# A helical minibinder against a Streptomyces anti-sigma factor

A tryptophan presents its broad ring from a strand of the target, an anti-sigma factor from Streptomyces (possibly just one domain of it). The site around it combines acidic side chains, hydrophobic patches and glycine-containing loops. All structures and binding changes described here come from computation, not from experiment.

Target: MTEKNAQADAQSHVQHPTDEIRFVATGALPWEDVGPGVTVRTLPATPHNEAWIVRWAPGARWPGVDIHGGEERYYVLSGSLVDEGRLHREGDYVVLDKGTSHSPYSDTGATLLVTSTLV

Starting binder, 68 residues: SREELEADARMLRRFLRDTKRAIRSAQRELKTAGGEEGEQIRGLIRSLKFQYRKFQRYLAAVLAALAQ

Co-folded model of the target and the binder:
Amino acid sequence: MTEKNAQADAQSHVQHPTDEIRFVATGALPWEDVGPGVTVRTLPATPHNEAWIVRWAPGARWPGVDIHGGEERYYVLSGSLVDEGRLHREGDYVVLDKGTSHSPYSDTGATLLVTSTLV
Amino acid sequence: SREELEADARMLRRFLRDTKRAIRSAQRELKTAGGEEGEQIRGLIRSLKFQYRKFQRYLAAVLAALAQ
Repeated sequence: MTEKNAQADAQSHVQHPTDEIRFVATGALPWEDVGPGVTVRTLPATPHNEAWIVRWAPGARWPGVDIHGGEERYYVLSGSLVDEGRLHREGDYVVLDKGTSHSPYSDTGATLLVTSTLV
Repeated sequence: SREELEADARMLRRFLRDTKRAIRSAQRELKTAGGEEGEQIRGLIRSLKFQYRKFQRYLAAVLAALAQ
């Protein structure tokens, strides 16, 4: 009977890599530089969604224009971000339609949860 | 819908083309830049490459959906 359980487990991990619950200690994830004063922690993706923790140093500005290839959403975890002339603070939530663009910046520094829907 | 996916693919191909062009332009500027200007251009290139990789993944997902 042990072999049948092992077979089910093996089949699950081989044929459906995203068919599971994943727990993430985000504080253990590495920071990657993605622009002047902007770093990210890449969160585990699924076939339909990507996500990052994005950190803005005080005074950081996204260089050029940030273009959205999918619907993006962000939540301000801490600090503040100016986006399209509006100030967003801790607790604020923004939905960015696919195909839109913006040039955000942060005077104070900020940390965001950003998600993107691929399809 | 298939129509939406096909429009998404056209959009993403345009974004990829434009981003690759921007990367190449920034790389040319970097050849004659130094100090703080050079660091700013390197930062721009990092952000453009980050976006380029995202667009590649998004296009792959759209094309996979169209193949269904």

The binder's second helix makes most of the contacts, while its first helix lies against target I67, G69 and K98. Every change is made in the binder, and each trial is compared with the best design so far, initially the starting sequence.

## The edge from W62 to G69

Trial 1 makes S47→R. The serine rests against target W62 and P63, and its backbone hydrogen-bonds to that of target V34. Predicted affinity decreases sharply. The arginine keeps the packing and reaches the backbone of target P63 and V65, but the V34 bond disappears. Binder L44 also leaves P63, and binder Q51 loses its bond to V65. Such a long side chain probably disturbs a closely fitted corner.

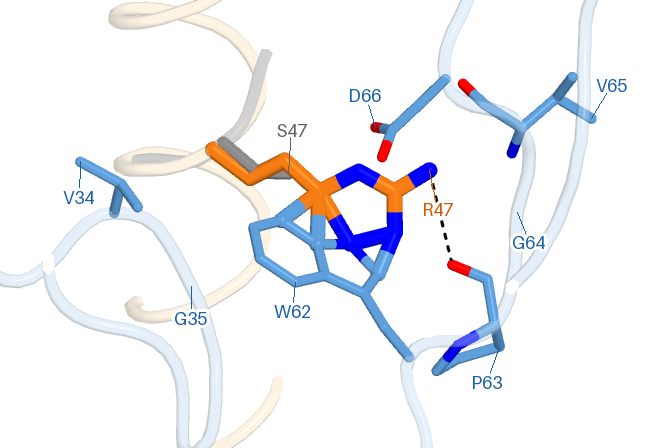
S47→R beside target V34, W62, P63 and V65, with the old side chain gray, the new one orange and target residues blue. Each close-up shows one of several predicted models, with close polar atoms joined by dashes; the text goes by what most predictions agree on, which may be fewer bonds.

Trial 2 combines F15→L and Q51→F. F15 lies on target I67 and G69, while Q51 hydrogen-bonds to the backbone of target V65 and I67. The pair is predicted to be very harmful. No reliable bound arrangement emerges, so there are no new contacts to interpret. Phenylalanine cannot replace the amide's hydrogen bonds, and leucine offers less surface than a ring, but either change could be responsible.

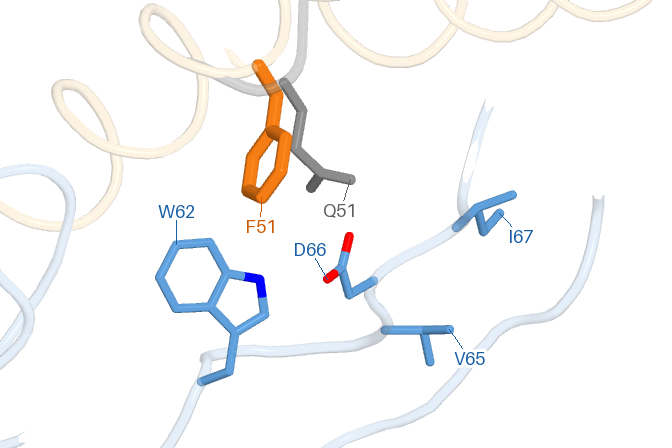
Q51→F near target W62, V65, D66 and I67.

Trial 3 tests L5→D, replacing a leucine that only grazes target V119. Computed binding stays about level. The aspartate makes no lasting contact with the target, suggesting that this position contributes little.

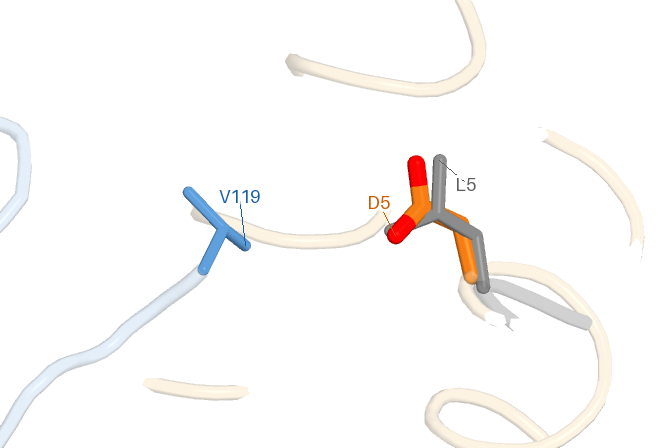
L5→D near target V119.

Trial 4 brings together F15→W and F55→Y, altering phenylalanines that both pack against target I67 and G69. The modelled interaction gets weaker. W15 touches only I67, and Y55 exchanges its packing for a hydrogen bond to the I67 backbone. Binder M11 and L12 lose G69, and binder D8 stops packing against target K98, despite new contacts elsewhere with V34 and V119. Glycine has no side chain and lets a helix approach closely, so the larger residues may hold the first helix away.

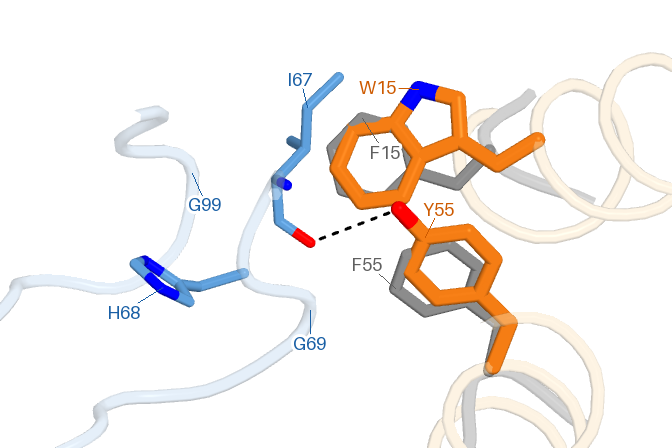
F15→W and F55→Y around target I67, H68 and G69.

## The V34 patch and the L118 flank

In trial 5, F50→L replaces a ring that spans target V34 and W52. This design is predicted to bind more weakly. Leucine reaches V34 but not W52, and binder residues 44, 47 and 51 lose contacts with target P63, W62 and V65, respectively. The ring likely fills enough space to seat this whole stretch of helix.

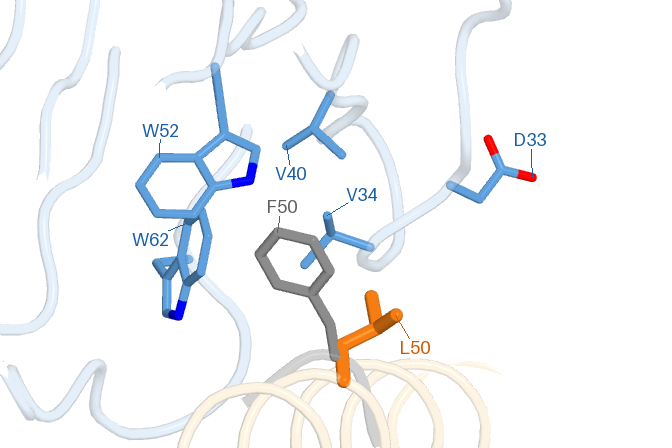
F50→L among target V34, W52 and W62.

Trial 6 introduces L5→Y and A61→Y. L5 brushes target V119, and A61 sits against target L118. Computed binding goes down. Y5 now packs on V119, while Y61 touches target P47, H48, L118 and V119 and hydrogen-bonds to H48. However, binder R57 loses its packing on target E50, and binder Y58 leaves G70. Added bulk may gain contacts at the rim by unsettling those farther in, though neither tyrosine is tested alone.

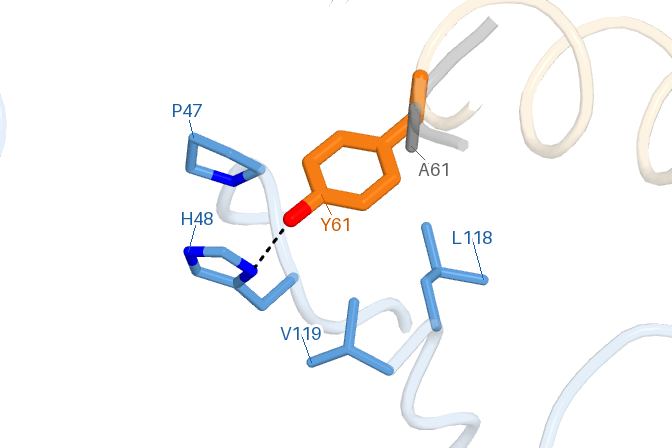
A61→Y beside target P47, H48, L118 and V119.

Trial 7 pairs F50→V with F55→N. The original rings cover target V34 and W52, and target I67 and G69, respectively. Together the changes are predicted to be harmful. V50 retains only V34, and N55 trades its packing for a hydrogen bond to the G69 backbone. The polar contact apparently cannot offset the hydrophobic surface lost across both positions.

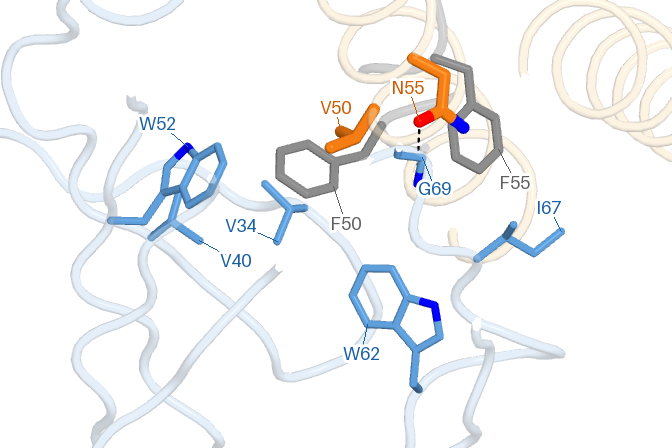
F50→V and F55→N with target V34, W52, I67 and G69.

Trial 8 makes R46→K and S47→A. R46 skims target D33 through P36, while S47 has its backbone bond to V34 and rests on W62 and P63. Predicted affinity increases, and both changes are carried forward. K46 settles against D33 and V34, and A47 stays on W62 and P63. Alanine favors helices and may suit this nonpolar corner, but the credit belongs to the pair. The contacts explain the gain only partly, since the V34 bond, binder F50's contact with W52 and binder Q51's bond to V65 all disappear.

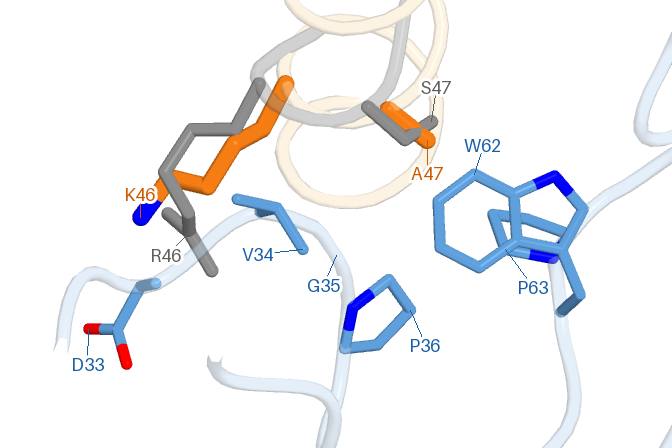
R46→K and S47→A beside target D33, V34, W62 and P63.

## W52 and its neighbor E72

Trial 9 combines A47→V and K54→R. A47 touches target W62 and P63, while K54 lies against target W52 and forms a salt bridge with target E72. The pair is predicted to be harmless, with no clear gain, and is not kept. V47 and R54 preserve those contacts, and the arginine adds a salt bridge to target D66. Binder K46 and A61 gain contacts, while binder M11 loses G69. The essential chemistry seems to survive, with a fairly small residue at 47 and a long, positive one at 54.

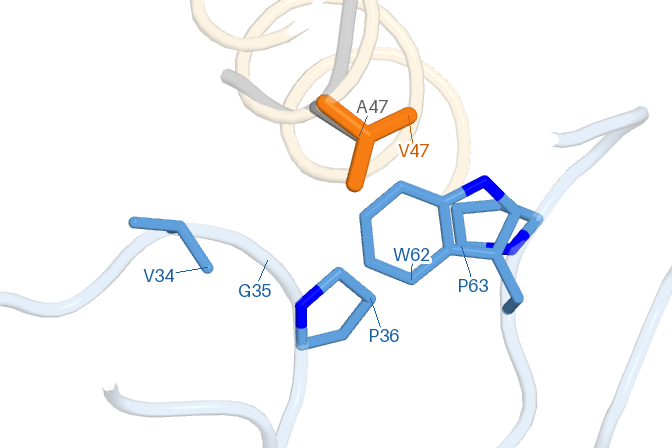
A47→V near target V34, W62 and P63.

Trial 10 reverses a charge with K54→E, replacing the lysine that contacts target W52 and E72. The modelled interaction gets weaker. The glutamate no longer packs on W52 and places its negative charge near E72, probably turning attraction into repulsion.

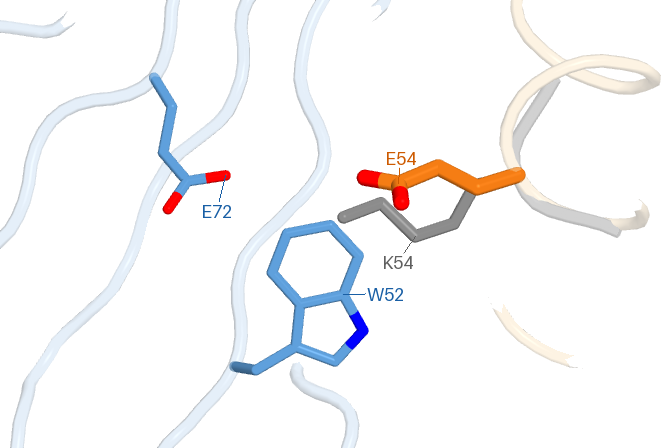
K54→E beside target W52 and E72.

Trial 11 tries K54→V, putting a short hydrophobic residue in place of that same partner of target W52 and E72. Computed binding goes down steeply. Valine still touches W52 but cannot form the salt bridge, and it may leave E72 shielded from water without a countercharge.

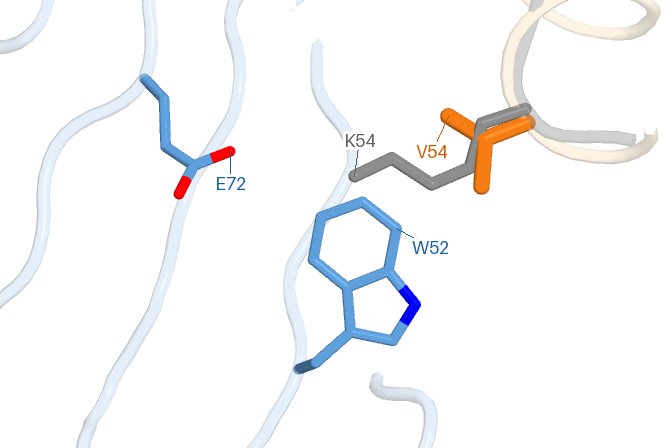
K54→V with target W52 and E72.

Trial 12 uses the somewhat larger isoleucine, K54→I, again replacing the lysine on target W52 and E72. This design is predicted to bind far more weakly. I54 packs on W52 with no salt bridge, and binder A61 loses target L118. Hydrophobic contact alone appears insufficient here. Valine and isoleucine both branch near the backbone, which suits helices less well, but the contacts do not establish why they fare worse than glutamate.

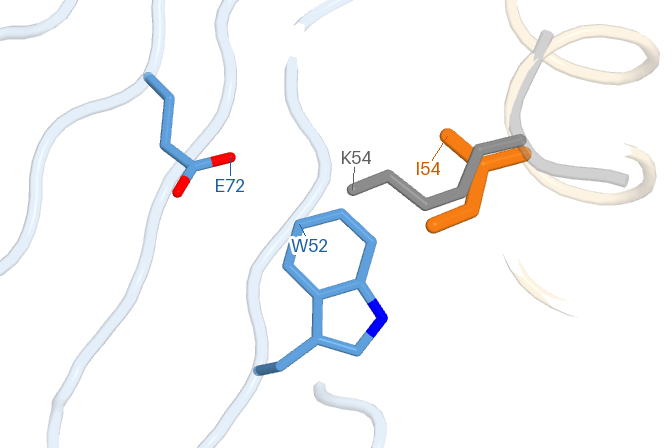
K54→I against target W52 and E72.

## S116 to V119 and the rim of the site

Trial 13 makes Y58→Q. The tyrosine packs against target G69, G70 and L118 and hydrogen-bonds to target S116. The change is predicted to be helpful and joins the best design so far. Glutamine gives up G70, keeps the other contacts and adds a hydrogen bond to the backbone of target T117. Binder F50 regains W52, and binder A61 and V62 pack on V119, though binder F15 loses a contact with G99. A slimmer, flexible polar side chain may let the helix settle more comfortably.

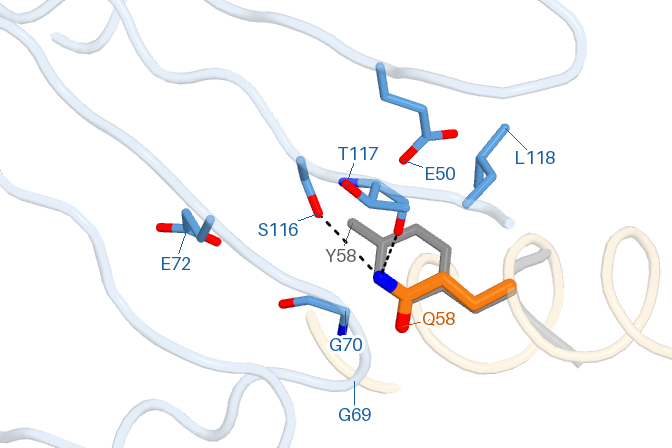
Y58→Q among target G69, G70, S116, T117 and L118.

In trial 14, R53→H replaces an arginine that forms a salt bridge with target E32. Predicted affinity hardly moves, and R53 stays. Histidine finds no stable partner on the target, so this bridge seems dispensable, perhaps because water competes for the charges.

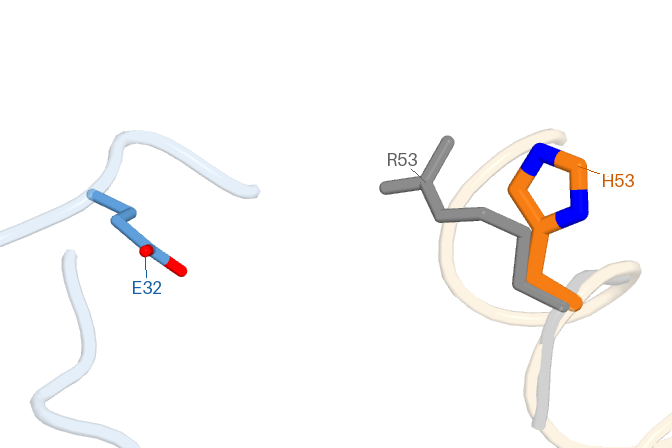
R53→H near target E32.

Trial 15 tests Q58→K. The glutamine touches target G69 and L118 and hydrogen-bonds to S116 and the T117 backbone. Computed binding is essentially unchanged, so Q58 remains. Lysine reproduces these contacts and also touches target G70. A flexible chain ending in a hydrogen-bond donor appears to serve here, whether charged or neutral.

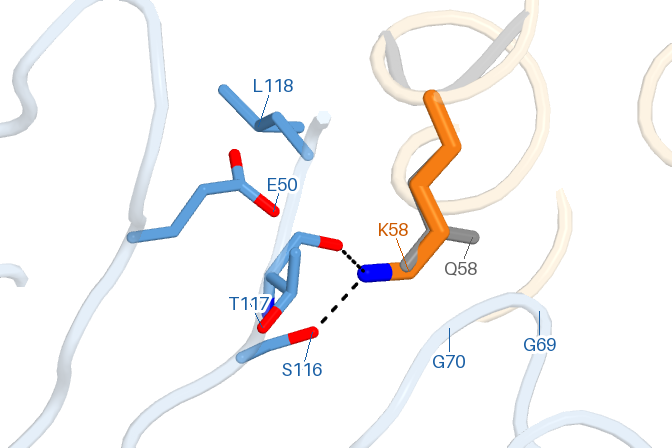
Q58→K with target G69, G70, S116, T117 and L118.

Trial 16 makes V62→K, where the valine packs against target V119. The change is predicted to be harmless but brings no advantage and is not retained. Lysine also lies on V119, presumably using its hydrocarbon stem. Binder F50 loses W52 and binder Q58 loses T117 and L118, and the contacts leave unclear why this costs so little.

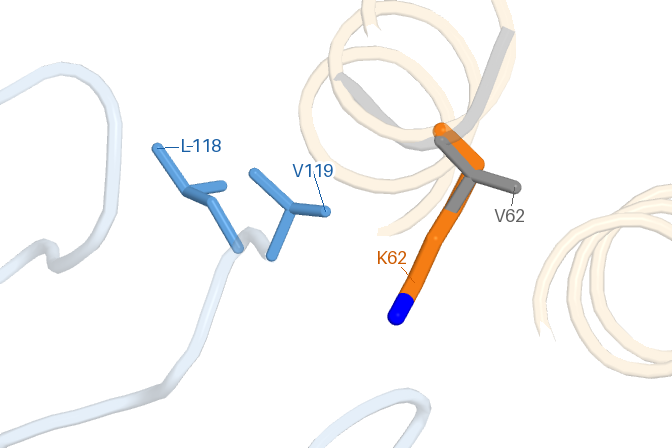
V62→K beside target L118 and V119.

Trial 17 combines F15→M and A61→R. F15 covers target I67 and G69, and A61 touches target L118 and V119. Predicted affinity decreases. M15 preserves the ring's contacts, while R61 keeps L118, leaves V119, and both packs against target P47 and bonds to its backbone. Binder F50 loses W52, and binder Q58 loses its T117 bond. As in trial 6, bulk at 61 may shift the helix, although both trials include a second change.

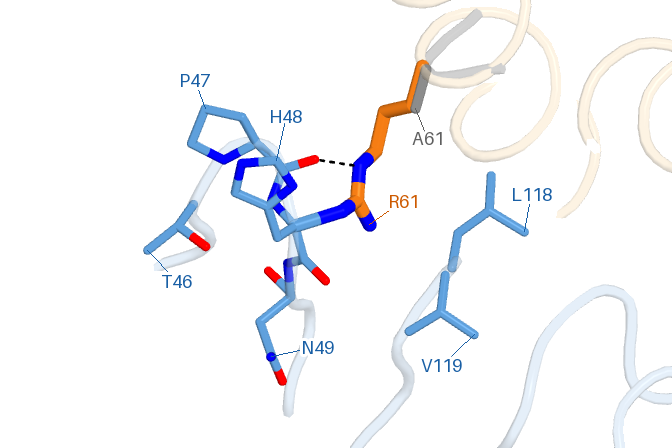
A61→R near target P47, L118 and V119.

Trial 18 pairs G38→A with K46→R. G38 has no persistent target contact, and K46 lies against target D33 and V34. The modelled interaction is about as strong as before, and neither change is kept. A38 likewise makes no steady contact, while R46 touches only D33. Restoring the arginine at so little cost hints that A47 drove the gain in trial 8, unless A38 compensates here.

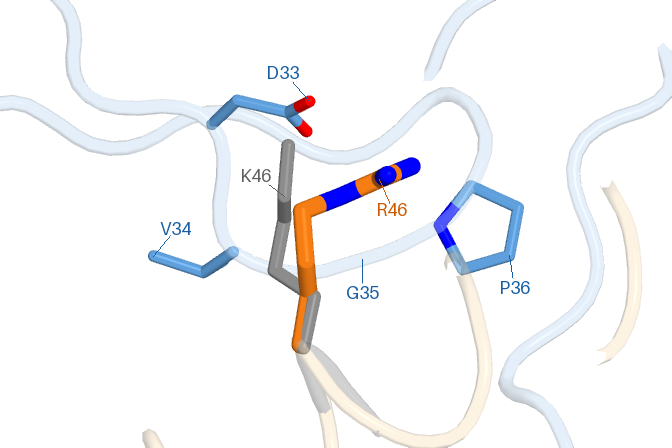
K46→R beside target D33, V34, G35 and P36.

## What the site asks of a binder

The best design overall carries R46→K, S47→A and Y58→Q. It has a confidently modelled interface and is predicted to bind much more tightly than the starting design.

Final binder: SREELEADARMLRRFLRDTKRAIRSAQRELKTAGGEEGEQIRGLIKALKFQYRKFQRQLAAVLAALAQ

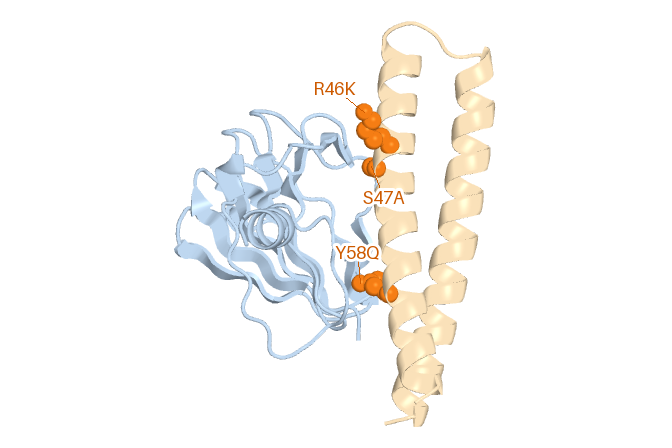
The final complex, with the target pale blue, the binder pale orange and side chains that differ from the start shown as orange spheres.

The predictions favor a long, positive side chain at binder position 54, lying along target W52 and pairing with E72. They also favor phenylalanine at 50 over target V34 and W52, a small residue at 47 against W62 and P63, and glutamine or lysine at 58 to reach S116 and the T117 backbone.

Evidence from paired changes is less direct, but it supports keeping binder F15 and F55 on target I67 and G69, Q51 against the I67 backbone, and a small residue at 61 beside L118. Binder positions 5, 53 and 62 appear more tolerant, and lysine or arginine seems acceptable at 46.

The predictions argue against arginine at 47, smaller aliphatic residues at 50, acidic or branched hydrophobic residues at 54 and, more tentatively, bulk at 61. A new contact is worth little in these models if making it unsettles the neighboring ones.